A minibinder against a ferric uptake regulation protein

The chosen site on this ferric uptake regulation protein, from an unclassified Acidobacteriota bacterium, posed a mixed chemical problem. Long, positively charged arginines lay among small alanines and exposed tyrosines, so a binder had to accommodate charge and cover nonpolar surface in the same small area.

The target sequence, possibly one domain of the protein, was: MNAAGRFARYLSTNRLKMTRTRRAILEEILAIRGHFTADDLLAHFRRRGRDVAPATLYRTLARLVEAGLVHRIDMAKGQARYEPMFGRHHHDHMICVSCGKIIEFENRTIERIQADVCRRKRFTLVEHTHQLRGHCAQCSQNGTPAARPRGAS

The starting binder, 63 residues long, was: MRPRDEEGERLADRAFDRLFRRLAREGMGWNERWRRADRAAQAVLRALDDPERVDRILAEARR

The binder approached with two helices. The first ran past the target's L16, R22, A55, Y58 and R59, while the second reached Y58, A62 and a loop around Q79. All structures and binding outcomes here came from computation, and none from experiment. Each mutant was compared with the parent, meaning the best design up to that point.

The first mutant, A41K, replaced a binder alanine that only grazed the target's R59. It was predicted to diminish binding sharply. The mutant could not be placed on the target with confidence, plausibly because a long, positive lysine crowded and repelled the arginine. The starting design remained the parent.

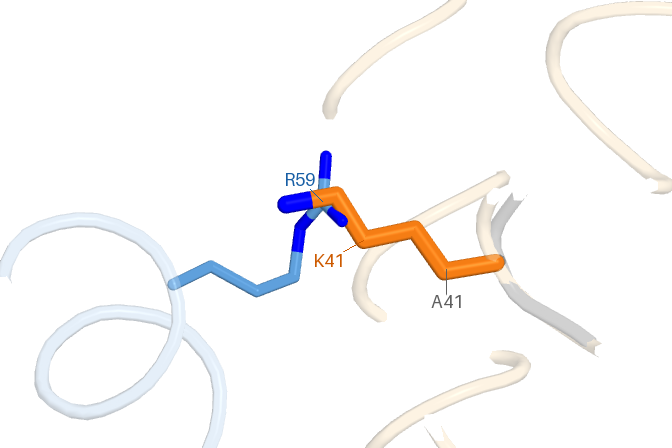
A41K laid onto the parent's pose near target R59, with the old side chain gray, the new one orange and target residues blue. Each close-up shows one of several predicted models, with close polar atoms joined by dashes; the description keeps to bonds found in a majority of the models.

F20W enlarged a binder ring that rested against the target's Y58. Predicted binding was essentially unchanged. Tryptophan made the same contact and found no further partner, so the extra ring area apparently had little to add. Phenylalanine stayed.

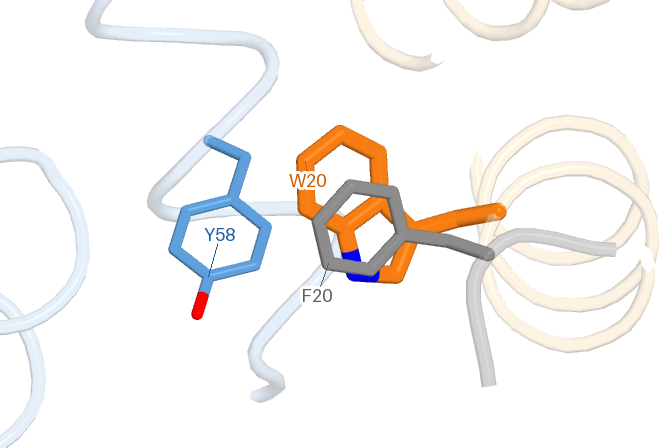
F20W beside target Y58.

A12H/L45Y altered two binder residues at the fringe of the target's R59. The pair was predicted to diminish binding and was dropped. No reliable pose emerged. Both substitutions brought in rings that may have crowded the arginine, though their effects could not be separated.

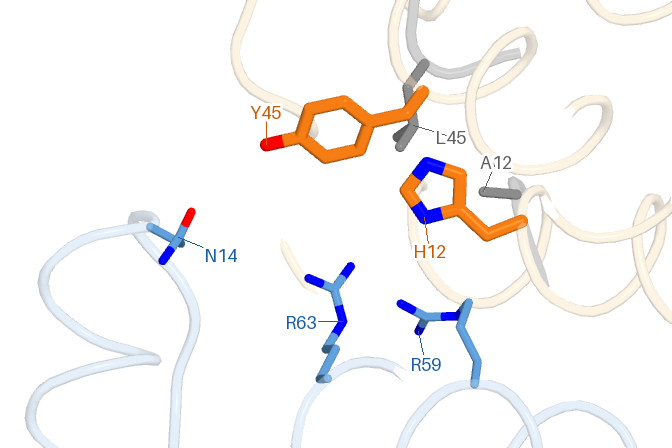
A12H/L45Y with target N14, R59 and R63.

In M1T/D13E, the binder's methionine had lain against target R15, and its aspartate had formed a salt bridge, a pairing of opposite charges, with target R59. This mutant was predicted to boost binding greatly and became the parent. T1 made no lasting contact. E13 still lay against R59 but now hydrogen-bonded to target T56, while the binder's D38 took up a salt bridge with R59 and its N31 settled against target Q79. The gain may have come from this rearrangement, but neither substitution could be credited alone.

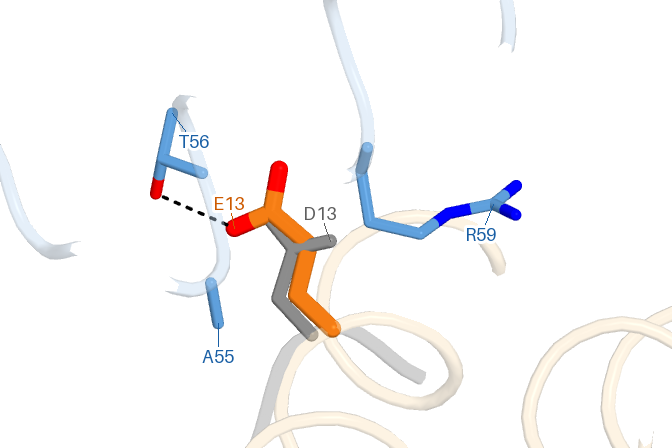
D13E with target A55, T56 and R59.

D5N/E6P/W30L touched both ends of the interface. On the binder, D5 had brushed target R15 and L16; E6 had touched L16, hydrogen-bonded to the K17 backbone and paired with R22; and W30 had covered target A38 and Q79. Predicted binding was greatly diminished, and the mutant was discarded. It had no dependable pose. Proline removed a charge and could have distorted the helix, while leucine offered less surface than tryptophan, so several causes were possible.

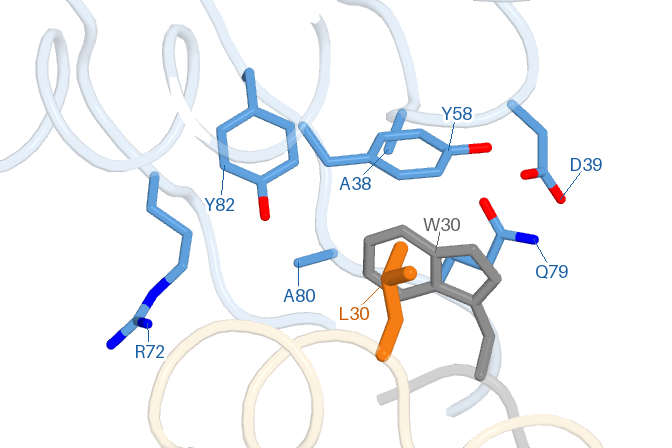
W30L among target A38, D39, Y58, R72, Q79, A80 and Y82.

R2V/E6D/N31F replaced the binder's R2, which had no regular partner, shortened the same E6, and removed an asparagine that hydrogen-bonded to the backbone of target G78 and A80. It was predicted to diminish binding severely, so the parent stood. Its placement was uncertain. A phenylalanine side chain cannot form those hydrogen bonds, which made N31F a reasonable suspect, though not an isolated one.

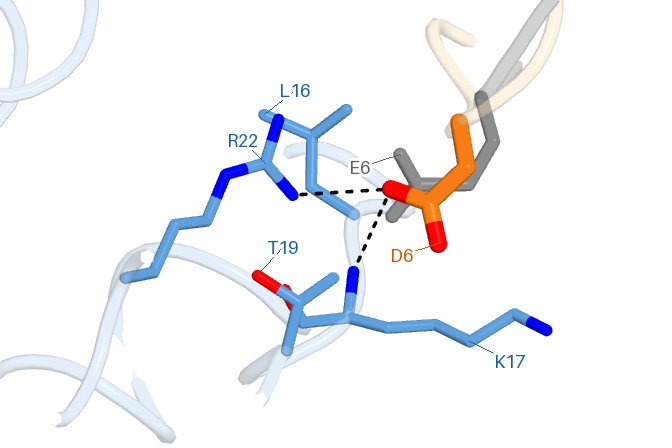
E6D with target L16, K17, T19 and R22.

Q42L exchanged a binder glutamine that skimmed target R59 for a nonpolar residue. The substitution was predicted to diminish binding substantially and was set aside. Yet leucine lay against target R63, the binder's D38 and E9 gained salt bridges to R63 and R22, and its W34 met target Y82. Meanwhile, binder E6 lost its hold on L16, K17 and R22. The trade was apparently unfavorable in this parent, although the contacts alone did not show why.

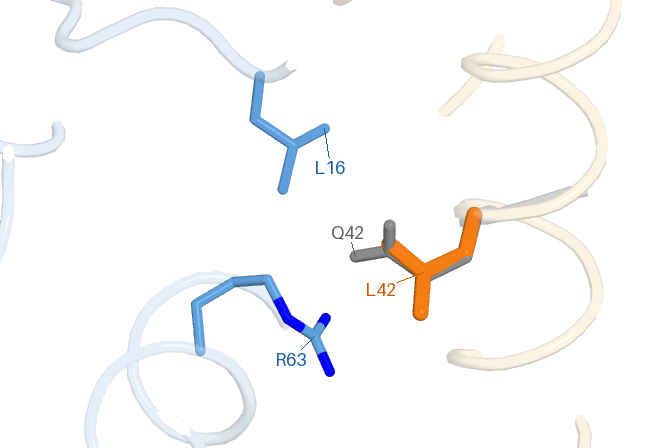
Q42L with target L16 and R63, the old binder laid onto the new pose.

R2K/E6D/F20H changed the binder's unengaged R2, its E6 beside target L16, K17 and R22, and its ring against Y58. A large drop in binding was predicted, and the parent was retained. K2 brushed target R15, D6 kept only the salt bridge to R22, and H20 scarcely reached Y58. A shorter acid and a smaller, more polar ring may each have given up useful contact.

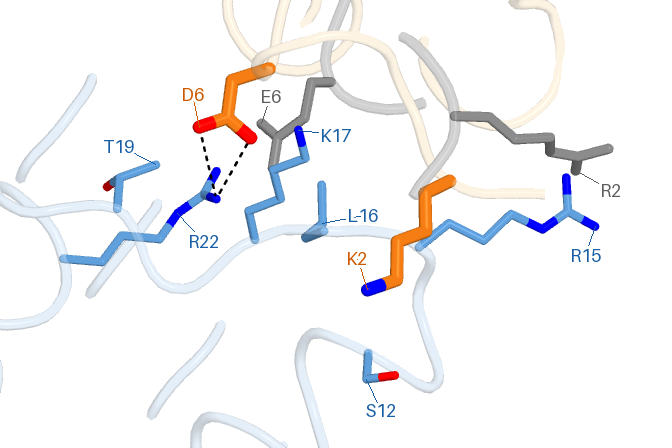
E6D and R2K with target S12, R15, L16, K17, T19 and R22.

R2D/W30Y reversed the charge of the binder's free R2 and replaced the tryptophan covering target A38 and Q79. This combination was predicted to diminish binding markedly and went no further. D2 found no partner, and Y30 kept Q79 but lost A38. Tyrosine may have been too small to span the patch, though the charge reversal could also have contributed.

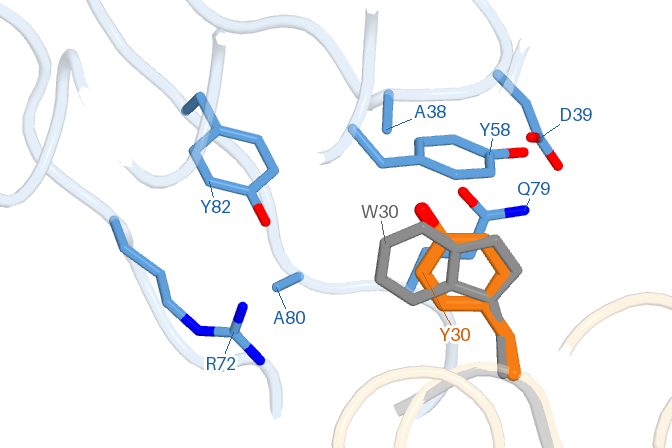
W30Y among target A38, D39, Y58, R72, Q79, A80 and Y82.

E6K/E9V/L45Q removed two binder acids, E6 paired with target R22 and E9 paired with R59 and R63, along with a leucine at the edge of the latter arginines. Binding was predicted to diminish steeply, and the parent stayed. No trustworthy pose was found. Reversing one negative charge and deleting another probably suited this positive surface poorly.

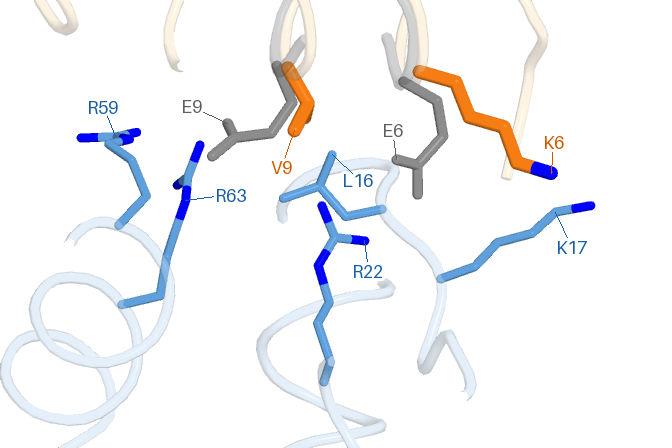
E6K and E9V laid onto the parent's pose near target L16, K17, R22, R59 and R63.

E13D/R18L/Q42L restored aspartate where the binder's E13 had met target T56 and R59, replaced the noncontacting R18, and again changed Q42 beside R59. Together they were predicted to boost binding, and this mutant became the parent. D13 touched target A55, hydrogen-bonded to T56 and formed a salt bridge with R59. L18 stayed off the target, while L42 lay against R63. Binder E9 and D38 gained salt bridges to R22 and R63, and W34 hydrogen-bonded to the target's Y58 backbone.

Binder E6 lost its contacts just as it had with Q42L alone, so that loss could not by itself explain the earlier result. The effect of L42 evidently depended on the accompanying residues.

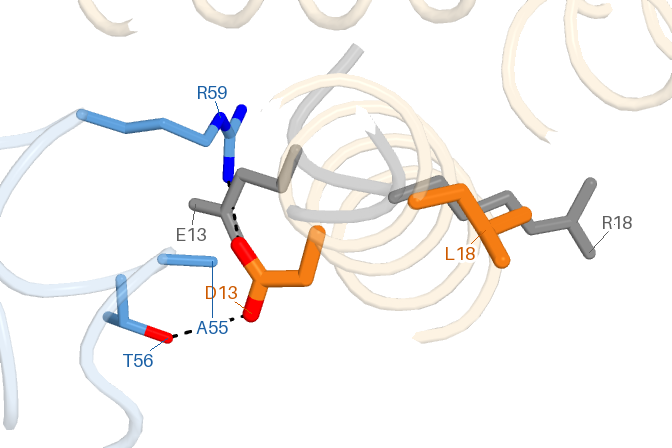
E13D and R18L with target A55, T56 and R59.

D13E, now by itself, lengthened the binder acid that engaged target A55, T56 and R59. It was predicted to diminish binding greatly, so aspartate was kept. Glutamate held only the hydrogen bond to T56. Binder L45 reached target L16, but binder D38 came close to the like-charged target E66. In this parent the shorter acid seemed to fit better, even though glutamate had been part of an earlier gain.

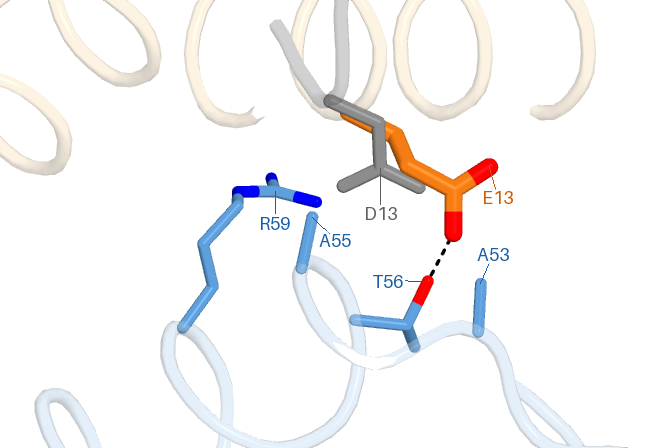
D13E with target A53, A55, T56 and R59.

D5E/E9P lengthened a binder aspartate grazing target K17 and replaced the glutamate bridging R22 and R59. The prediction was for severely diminished binding, and the mutant was rejected. It lacked a credible pose. Proline could neither pair with arginine nor donate a backbone hydrogen bond within the helix, making it the likelier cause.

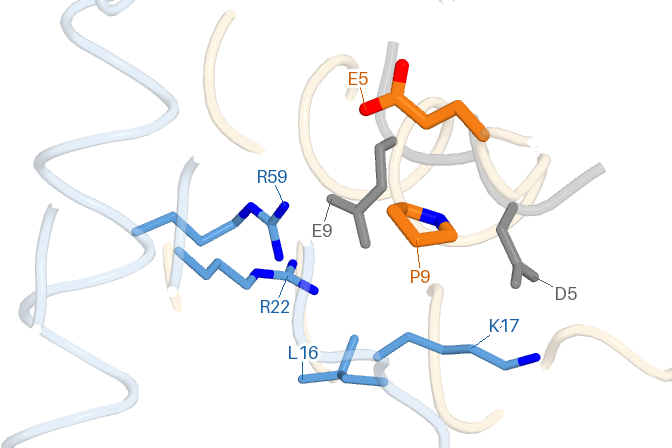
E9P and D5E with target L16, K17, R22 and R59.

W30Y on its own replaced a binder tryptophan that now spanned target A38, Y58 and Q79. Tyrosine was predicted to diminish binding and was not adopted. It touched G78 and Q79 but left A38 and Y58. The neighboring binder N31 lost its grip on the target's G78–A80 loop and hydrogen-bonded to R72 instead. The larger ring thus seemed both to cover the patch and to help position N31.

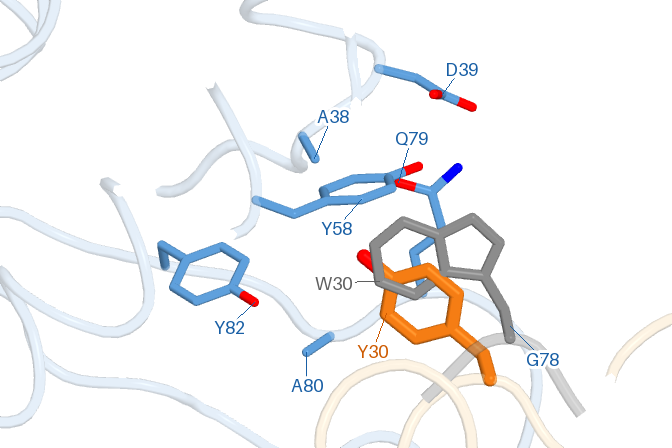
W30Y among target A38, D39, Y58, G78, Q79, A80 and Y82.

D5E alone extended the binder acid at the margin of target K17. Predicted binding stayed about level, and the parent was kept. Glutamate made fuller contact with K17, while binder W34 lost touch with target R72. This tolerance pointed to E9P as the damaging part of the earlier pair.

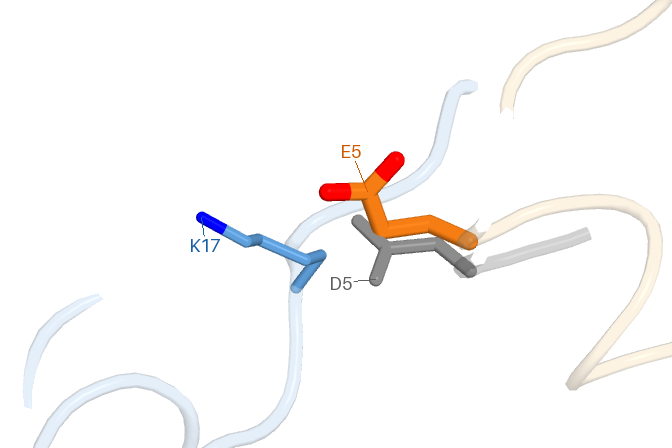
D5E beside target K17.

W34F/D38N changed two residues on the binder's second helix. W34 had touched target Y58, A62 and R72 and hydrogen-bonded to the Y58 backbone, while D38 had paired with R63. The mutant was predicted to diminish binding heavily and was abandoned. F34 touched only Y58, and N38 had no stable partner. Binder D13 also left target A55, and L42 left R63. Losing either the larger ring or the charge could have loosened the interface.

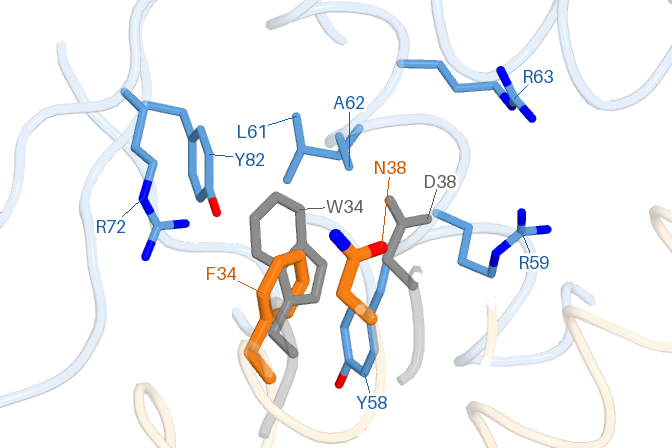
W34F/D38N with target Y58, R59, L61, A62, R63, R72 and Y82.

D13E/W30A/N31W altered the binder's acid at target T56 and R59, its ring over A38, Y58 and Q79, and its asparagine on the G78–A80 loop. Much diminished binding was predicted, leaving the parent in place. The pose could not be established. D13E had already been unfavorable alone, and moving tryptophan one position along probably replaced neither the lost cover nor the hydrogen bonds.

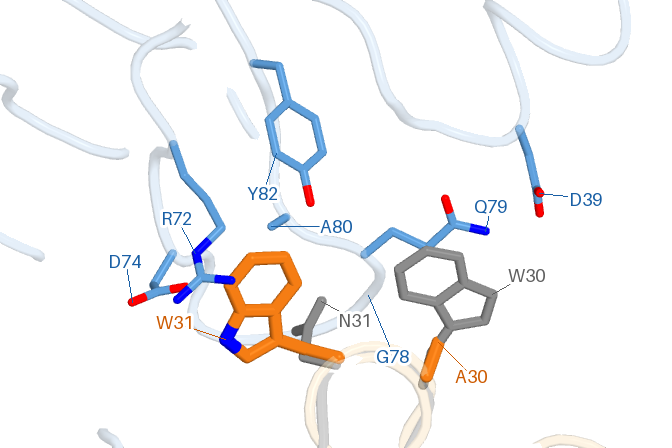
N31W and W30A laid onto the parent's pose near target D39, R72, D74, G78, Q79, A80 and Y82.

F16M put a flexible chain in place of the binder ring seated among target A55, Y58 and R59. It was predicted to diminish binding by a wide margin, and phenylalanine stayed. Methionine reached the same residues, but binder N31 lost Q79, W34 lost R72 and its hydrogen bond, and D38 approached target E66. The rigid ring may have held the whole binder in a more favorable orientation.

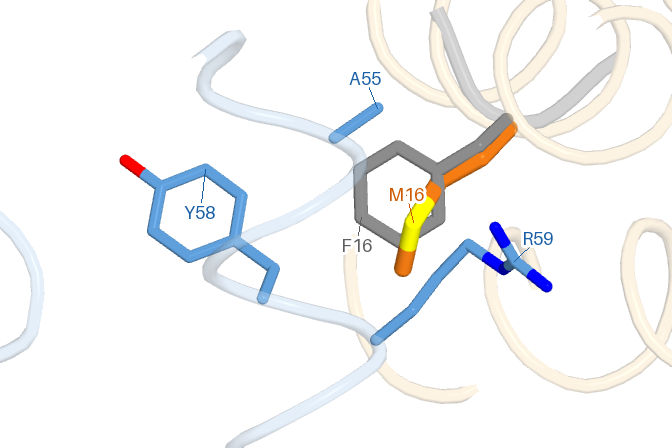
F16M with target A55, Y58 and R59.

W34F alone shrank the binder ring that contacted target Y58, A62 and R72 and removed its hydrogen bond donor. This substitution was predicted to boost binding and was carried forward. Phenylalanine kept Y58 and A62 while giving up R72 and the hydrogen bond. The contacts did not explain the gain, although a compact ring may have fitted more easily. Because W34F/D38N came from the same parent, its decline could now be traced to adding D38N, probably through the lost salt bridge.

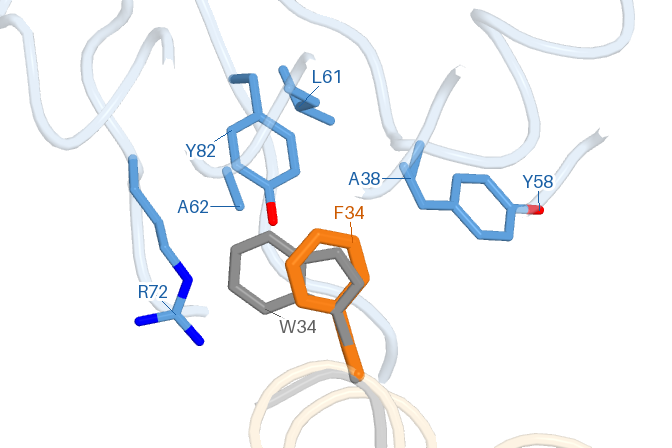
W34F among target A38, Y58, L61, A62, R72 and Y82.

That mutant was the best design overall. It carried M1T/R18L/W34F/Q42L, had a confidently modelled interface, and was predicted to bind far better than the start. Its sequence was: TRPRDEEGERLADRAFDLLFRRLAREGMGWNERFRRADRAALAVLRALDDPERVDRILAEARR

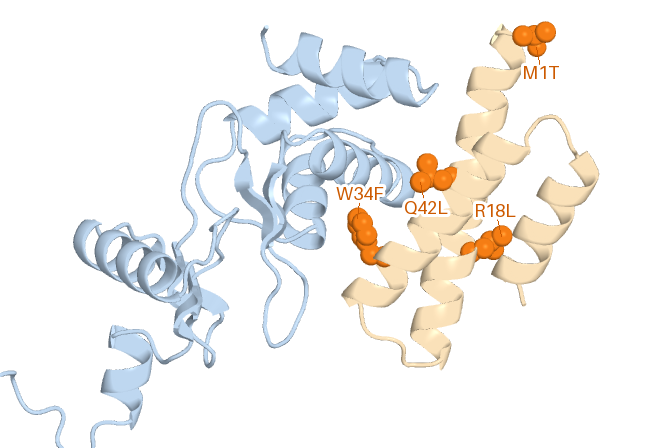
The final complex, with the target pale blue, the binder pale orange and side chains that differ from the start as orange spheres.

The predictions favored a binder with aromatic rings around the target's Y58 and acids facing its arginines. The preferred rings were phenylalanine at binder positions 16 and 34, phenylalanine or tryptophan at 20, and tryptophan at 30. Beside them, N31 supplied hydrogen bonds to the backbone of the target's G78–A80 loop. Among the binder's acids, E9 paired with target R22 and R59, D13 with T56 and R59, and D38 with R63, while position 5 accepted either acid. Leucine at 42 suited target R63, but was favored only alongside D13 and L18.

The predictions disfavored lysine in place of the binder's small A41, methionine at 16, tyrosine at 30, a neutral amide at 38 and, once L18 and L42 were present, the longer acid at 13. Proline in the first helix and large rings at 12, 31 or 45 also fared poorly, although these were tried only in combination with other substitutions.